Researcher: The target is the putative Se/S carrier protein-like domain-containing protein from Eubacteriales, possibly just one domain of it: MEYYYAGVEIRSHAFILERRLKDEGIKCEITYMPRELMTDLCNLGVRFQHENLRKAIDIIRHLGLPGCKLYKEVVTPDRLYYYDIHV

The starting design is a minibinder of 90 residues: SNLTPKLKSELLGILSKFYGIAIKYRPSGDLKILEKIKQDAVAALEQFIADNDLTKDQRELVEIIISMMRRAQSFDELIEDLSQAMDLAN

Predicted structure:
Amino acid sequence: MEYYYAGVEIRSHAFILERRLKDEGIKCEITYMPRELMTDLCNLGVRFQHENLRKAIDIIRHLGLPGCKLYKEVVTPDRLYYYDIHV
Amino acid sequence: SNLTPKLKSELLGILSKFYGIAIKYRPSGDLKILEKIKQDAVAALEQFIADNDLTKDQRELVEIIISMMRRAQSFDELIEDLSQAMDLAN
Repeated sequence: MEYYYAGVEIRSHAFILERRLKDEGIKCEITYMPRELMTDLCNLGVRFQHENLRKAIDIIRHLGLPGCKLYKEVVTPDRLYYYDIHV
Repeated sequence: SNLTPKLKSELLGILSKFYGIAIKYRPSGDLKILEKIKQDAVAALEQFIADNDLTKDQRELVEIIISMMRRAQSFDELIEDLSQAMDLAN
């Protein structure tokens, strides 16, 4: 199952995003960002599944949270890696 | 925020109280004390919702703050979350 992480610069923004996603019926959770995605600003983000990607992108764009970045988690037999999704 | 001056003053009073308590007990590092502070903060915020006729948007603001209190896993996180909650209320 494919997962996505939305990282934020301000901790409270992760909670705002989670609330807005849940209000639109998107299953998601507040989580610590994977270590390679963590910034000096914030270690929290929101995790959600691929089936909600288009809707989640629209919500993120509408909110306009400063510095919000979206990543796709790619699972291989050997490792996890992440790449940016333009939002 | 979308709070009236009266509601803002009451909510900030609750948050400031728990901010002070969290600072006082941070040197302990005691997770049982942390959980008690979190439970008491959530209970006070739930009572605030129950005691006031909040609009949908005002209630959502307080529910976000409750989520922040429940999620905090350390005194440092709780203190930061209380500070940011006060910013949201302001």

How does it sit?

Modeller: Every structure and binding outcome here is computed, with none measured. The binder's helix 3 lies against a target helix, with E60, E63, I64, S67 and M68 along the target's S12, F15, I16 and R19. Binder residues R71 and Q73 reach the target's strand residues I30 and Y32, respectively. From helix 4, E77, D81 and Q84 meet the target's R11, S12 and Y32. Each trial alters the best design so far, the parent.

Researcher: In helix 3, R71 rests against the target's F15 and I30. What does R71D do?

Modeller: The variant is predicted to bind far more weakly, and no reliable pose emerges. A short, charged aspartate probably cannot cover that hydrophobic patch as arginine's long chain does.

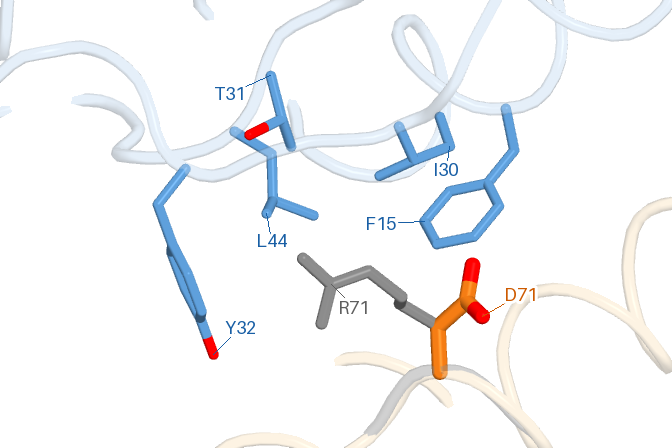
R71D overlaid on the parent's pose near target F15, I30 and Y32, with the old side chain gray, the new one orange and target residues blue. Dashes in these pictures mark polar contacts in a single prediction; some don't hold up in repeat predictions, and the text doesn't count them.

Researcher: What about R71H/Q84D? The second swap replaces a helix 4 glutamine that hydrogen-bonds to the target's S12 and the backbone of R11 and S12.

Modeller: This pair is predicted to bind more tightly and becomes the parent. H71 keeps F15 and I30 and adds the target's Y32 and L44, so a compact ring seems to suit the patch. D84 touches S12 without the hydrogen bonds, and the binder's Q73 loses its hydrogen bond to Y32. This trial cannot divide the credit between the swaps.

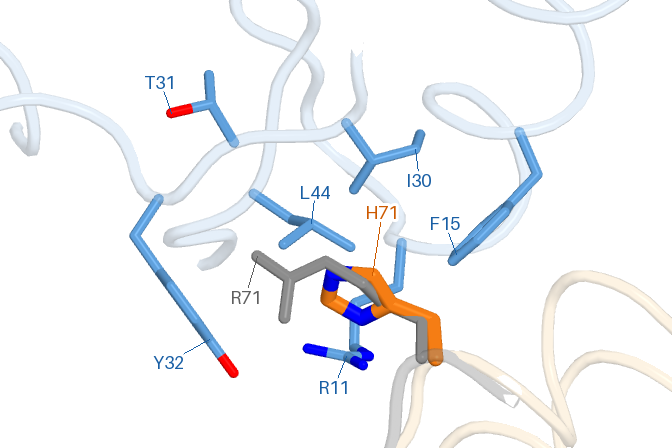
R71H among target F15, I30, Y32 and L44.

Researcher: E63, on helix 3, forms a salt bridge with the target's R19. How does E63Y fare?

Modeller: Predicted binding is weaker. Y63 lies against R19, and the target's F15 gains contact with the binder's I64 while losing S67. The ring's packing apparently does not repay the lost charge pair.

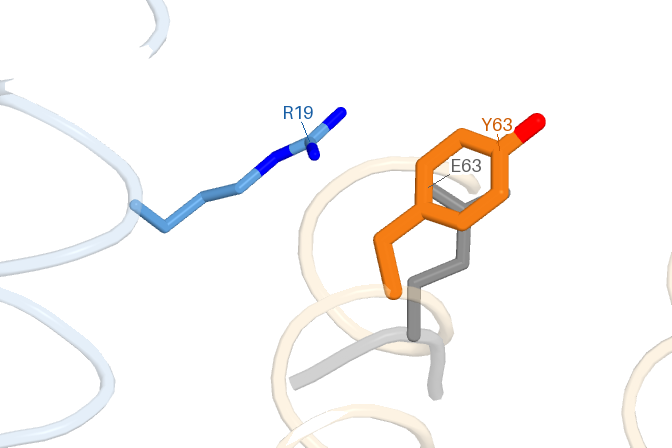
E63Y beside target R19.

Researcher: M68 sits on helix 3 against the target's S12 and F15. What happens with M68G?

Modeller: It is predicted to bind much more weakly, with no dependable placement on the target. Glycine removes a nonpolar side chain from the middle of the interface and may also loosen the helix.

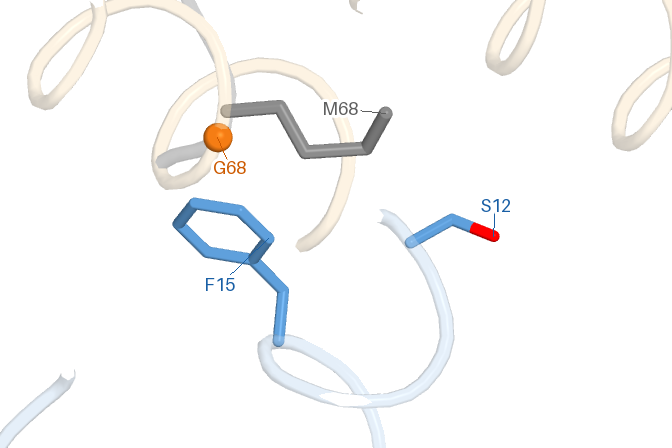
M68G overlaid on the parent's pose, with target S12 and F15.

Researcher: And E63L, at the glutamate paired with the target's R19?

Modeller: That is predicted to bind more weakly. L63 touches R19, while the binder's I64 and D81 gain packing on the target's F15 and R11, respectively. Leucine, like tyrosine, cannot form the salt bridge, which suggests that the charge matters here.

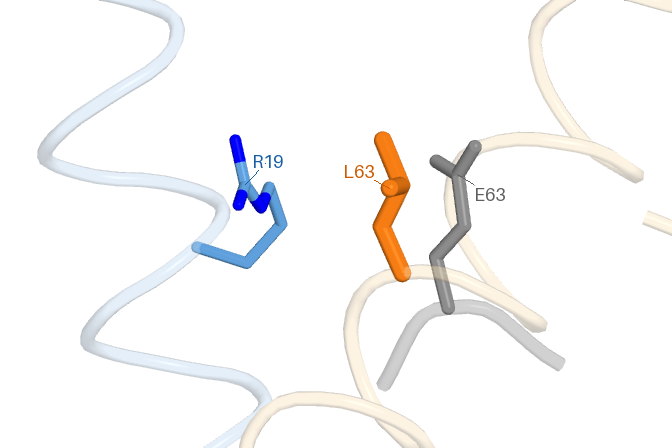
E63L next to target R19.

Researcher: Consider E60K/E77D. E60, on helix 3, touches the target's R19 and lies near the like-charged D23. E77, on helix 4, packs against the target's R11 and Y32, with a salt bridge to R11 and a hydrogen bond to Y32.

Modeller: Together they are predicted to bind far more weakly, leaving the pose uncertain. Lysine could relieve repulsion from D23, but it brings positive charge near the target's R19 and R20. Aspartate may be too short to reach E77's partners. Either swap, or both, could be responsible.

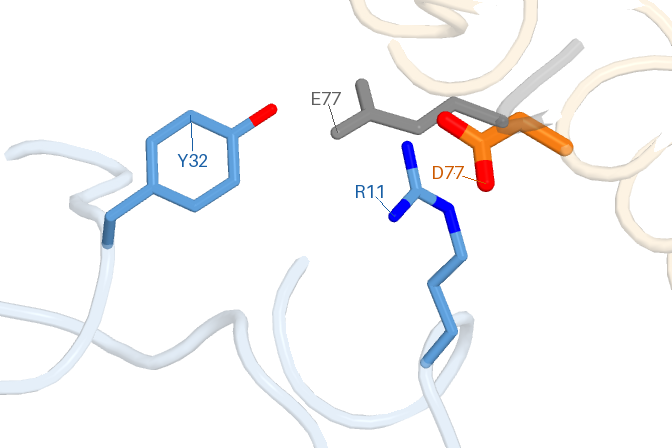
E77D with target R11 and Y32.

Researcher: S67 on helix 3 contacts the target's F15. What comes of S67A?

Modeller: The design is predicted to bind more tightly, so A67 is carried forward. It touches F15 just as serine does, and the contacts alone don't explain the gain. Alanine favors helices and puts no hydroxyl against the ring, either of which may help.

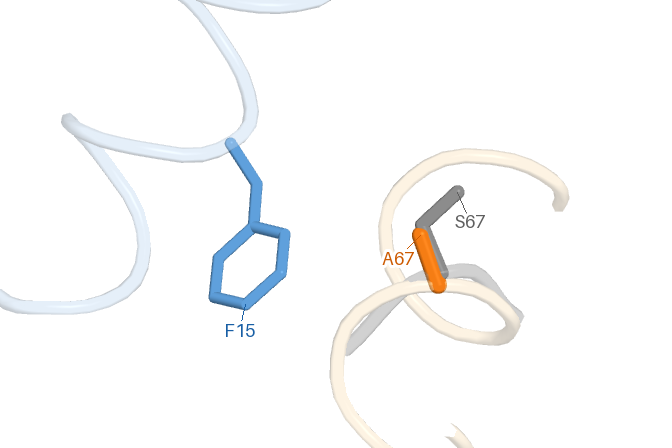
S67A beside target F15.

Researcher: D81 on helix 4 makes a salt bridge with the target's R11. What about D81L?

Modeller: This is predicted to bind more tightly and becomes the parent. L81 packs against both R11 and the target's F15. R11 now pairs with the binder's E80 and D84 and leaves E77. The binder's H71 gains a hydrogen bond to the target's Y32, while A67 loses touch with F15. Leucine probably extends the hydrophobic core while neighboring acids take over the charge pairing.

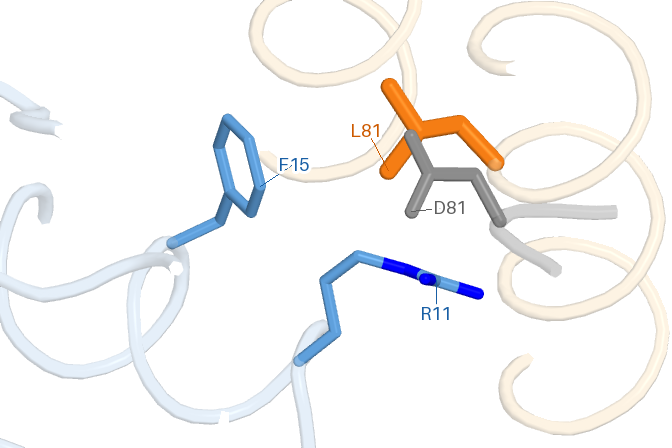
D81L with target R11 and F15.

Researcher: E63 packs and forms a salt bridge with the target's R19, and E80 on helix 4 does the same with R11. How does E63Q/E80W do?

Modeller: It is predicted to bind much more weakly. Q63 and W80 still touch their respective arginines, but the salt bridges are gone. Losing that charge pairing is the likely cause, though each swap's share is unknown.

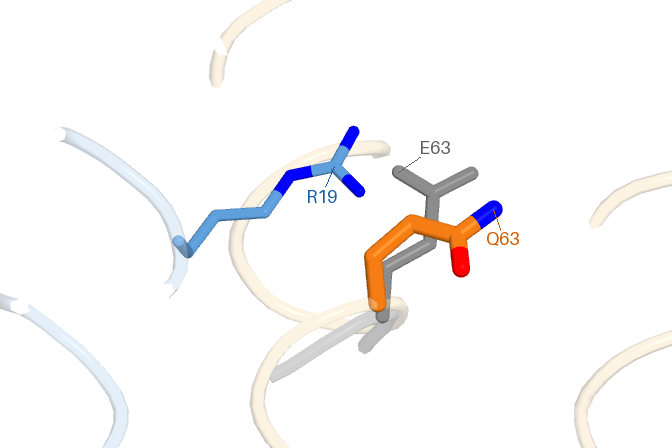
E63Q next to target R19.

Researcher: What does M68K do to the methionine lying on the target's S12 and F15?

Modeller: Predicted binding falls sharply, and no trustworthy pose is found. Lysine has a similar length but would put a charge beside F15. Taken with glycine, this suggests that the position needs both bulk and nonpolar character.

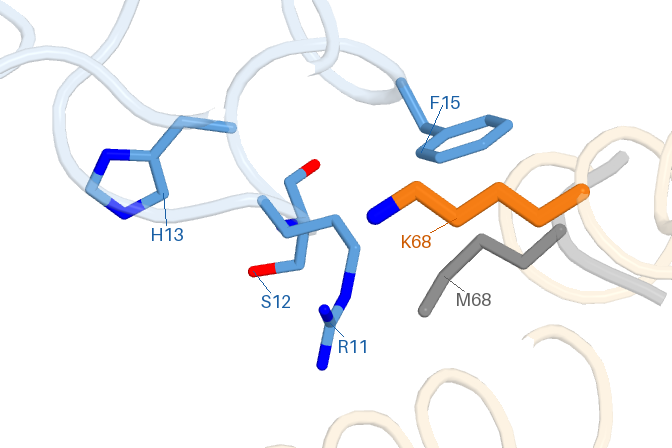
M68K overlaid on the parent's pose, with target R11, S12 and F15.

Researcher: And E80K, where the glutamate packs and pairs with the target's R11?

Modeller: It is predicted to bind far more weakly, without a settled pose. Reversing the charge probably turns attraction to R11 into repulsion.

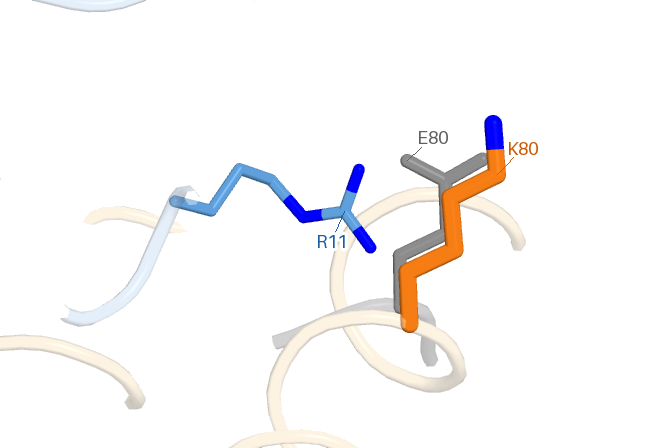
E80K near target R11.

Researcher: In this parent, E77 hydrogen-bonds to the target's Y32. What follows from E77T?

Modeller: The variant is predicted to bind much more weakly. T77 only grazes Y32, and the binder's H71 and Q73 lose their contacts with it too, including the histidine's hydrogen bond. Glutamate's reach may hold the tyrosine where those neighbors can meet it.

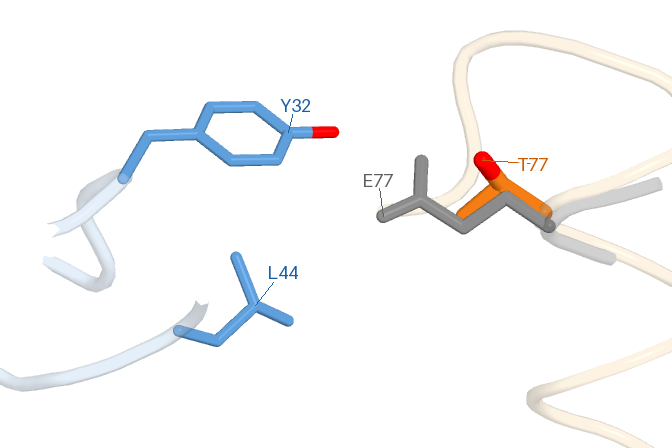
E77T with target Y32 and L44.

Researcher: D84 forms a salt bridge with the target's R11. What if D84Q restores the starting residue?

Modeller: Then the design is predicted to bind more weakly. Q84 touches the target's R11 and S12 and regains its original hydrogen bonds. The binder's E77 pairs with R11 again, and the target's F15 recovers A67 but loses L81. In this parent, aspartate's salt bridge and the accompanying leucine packing seem to be worth more than those hydrogen bonds.

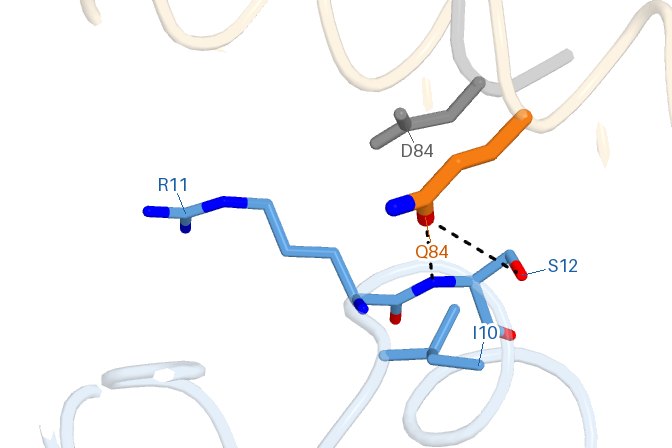
D84Q beside target R11 and S12.

Researcher: I64, on helix 3, nestles among the target's F15, I16 and R19. How does I64F turn out?

Modeller: It is predicted to bind far more weakly, and the binder has no convincing placement. Phenylalanine is hydrophobic too, but its ring is probably too large for the space.

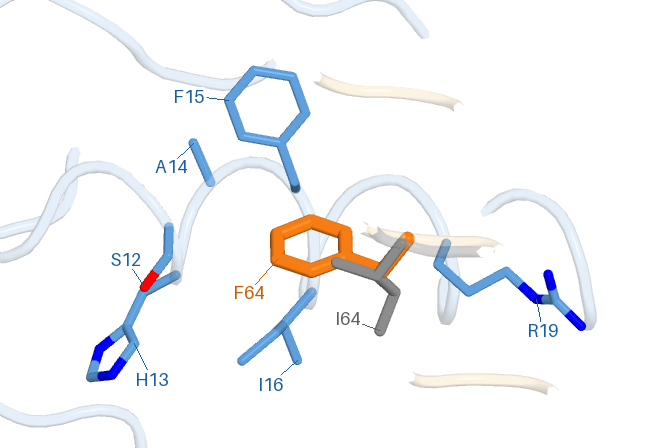
I64F overlaid on the parent's pose, with target F15, I16 and R19.

Researcher: Take E60T/D84M. E60 now has a salt bridge with the target's R20, besides touching R19 and lying near D23. D84 pairs with the target's R11.

Modeller: The prediction is for much weaker binding, with no reliable pose. Neutral side chains would forfeit salt bridges at both ends of the interface. That is a plausible cause, but neither swap can be blamed alone.

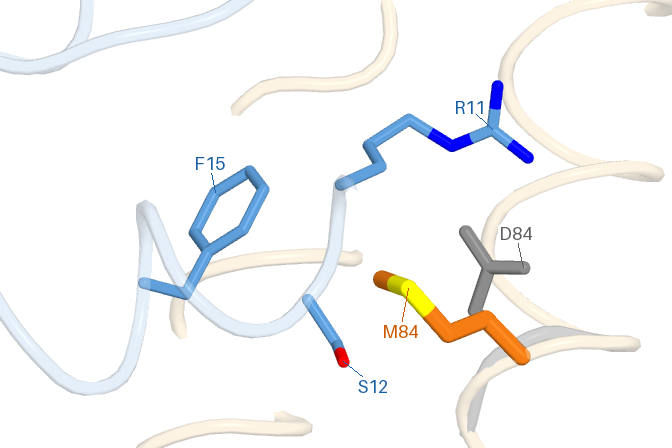
D84M overlaid on the parent's pose, with target R11, S12 and F15.

Researcher: What about I64V, at the isoleucine against the target's F15, I16 and R19?

Modeller: It is predicted to bind about as well as the parent, which stays in place. V64 keeps the same partners. The site appears to accept a slightly smaller branched side chain much more readily than an aromatic ring.

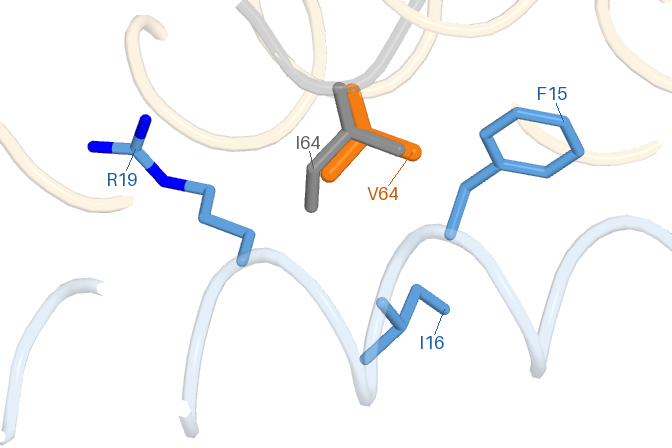
I64V among target F15, I16 and R19.

Researcher: How does E77Y fare, replacing the glutamate that hydrogen-bonds to the target's Y32?

Modeller: This one is predicted to bind far more weakly. Y77 lies against the target's R11 instead, and the binder's H71 loses its hydrogen bond and packing with Y32, along with its contact with the target's L44. As with threonine, removing the glutamate seems to unsettle the neighboring contacts.

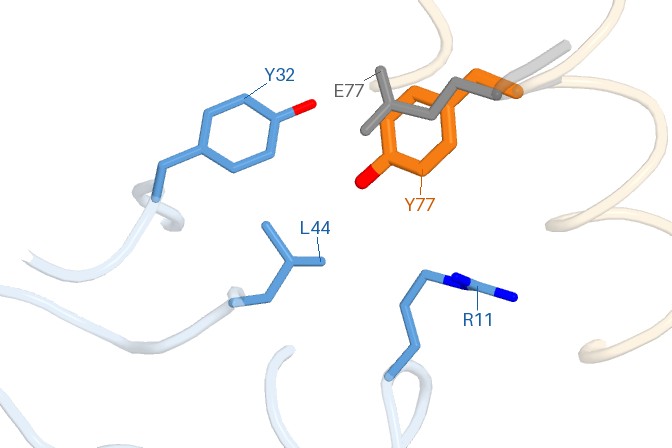
E77Y with target R11, Y32 and L44.

Researcher: E80 packs against the target's R11 and forms a salt bridge with it. What does E80D do?

Modeller: Predicted binding is essentially unchanged, and the parent keeps E80. D80 scarcely reaches R11, so the direct salt bridge looks dispensable. Set beside lysine, this suggests that nearby negative charge matters more than close contact.

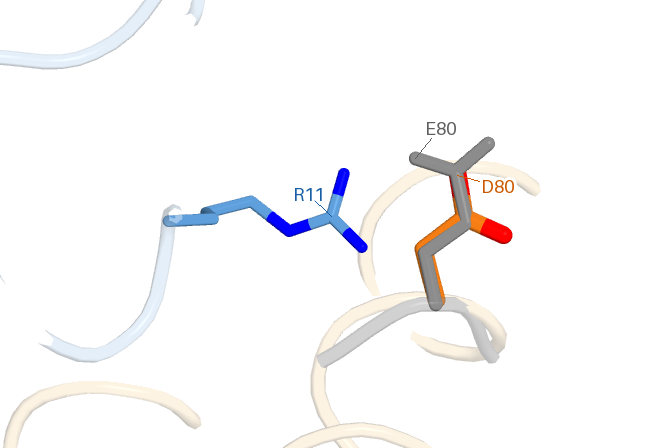
E80D near target R11.

Researcher: Which design is best overall?

Modeller: The one carrying S67A/R71H/D81L/Q84D. It is predicted to bind far more tightly than the starting design, with a confidently modelled interface that also places the binder's L88 against the target's S12.

Its sequence is: SNLTPKLKSELLGILSKFYGIAIKYRPSGDLKILEKIKQDAVAALEQFIADNDLTKDQRELVEIIIAMMRHAQSFDELIELLSDAMDLAN

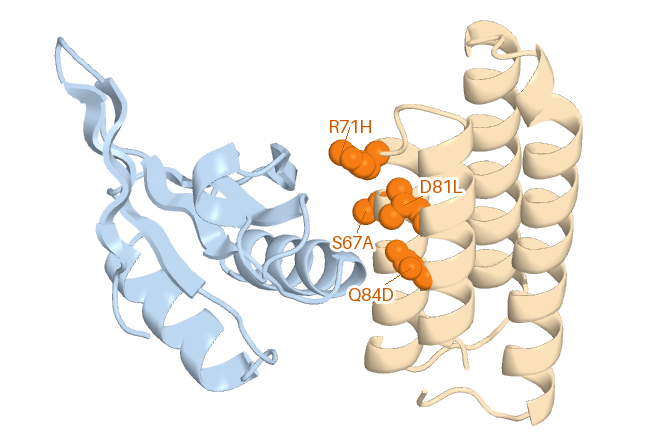
The whole final complex, with the target pale blue, the binder pale orange and the side chains that differ from the start as orange spheres.

Researcher: What does this target want from a binder?

Modeller: The predictions favor a nonpolar center around the target's F15, flanked by acids facing its arginines. In the binder, that center means isoleucine or valine at 64, methionine at 68 and leucine at 81, with alanine preferred to serine at 67. Histidine at 71 bridges the target's F15, I30, Y32 and L44, although its gain comes paired with another swap. Glutamate at 77 appears to secure the contacts around Y32.

On the flanks, they favor glutamate at 63 for the target's R19, and either acid at 80 plus aspartate at 84 for R11. The binder's E60 pairs with the target's R20, but it is never changed alone, so its importance is less certain.

They argue against a bulky ring at 64, glycine or lysine at 68, aspartate at 71, threonine or tyrosine at 77, positive charge at 80, and neutral replacements at 63 or 84. The acid they favor giving up is D81, where leucine can reach the target's F15 while neighboring acids pair with R11.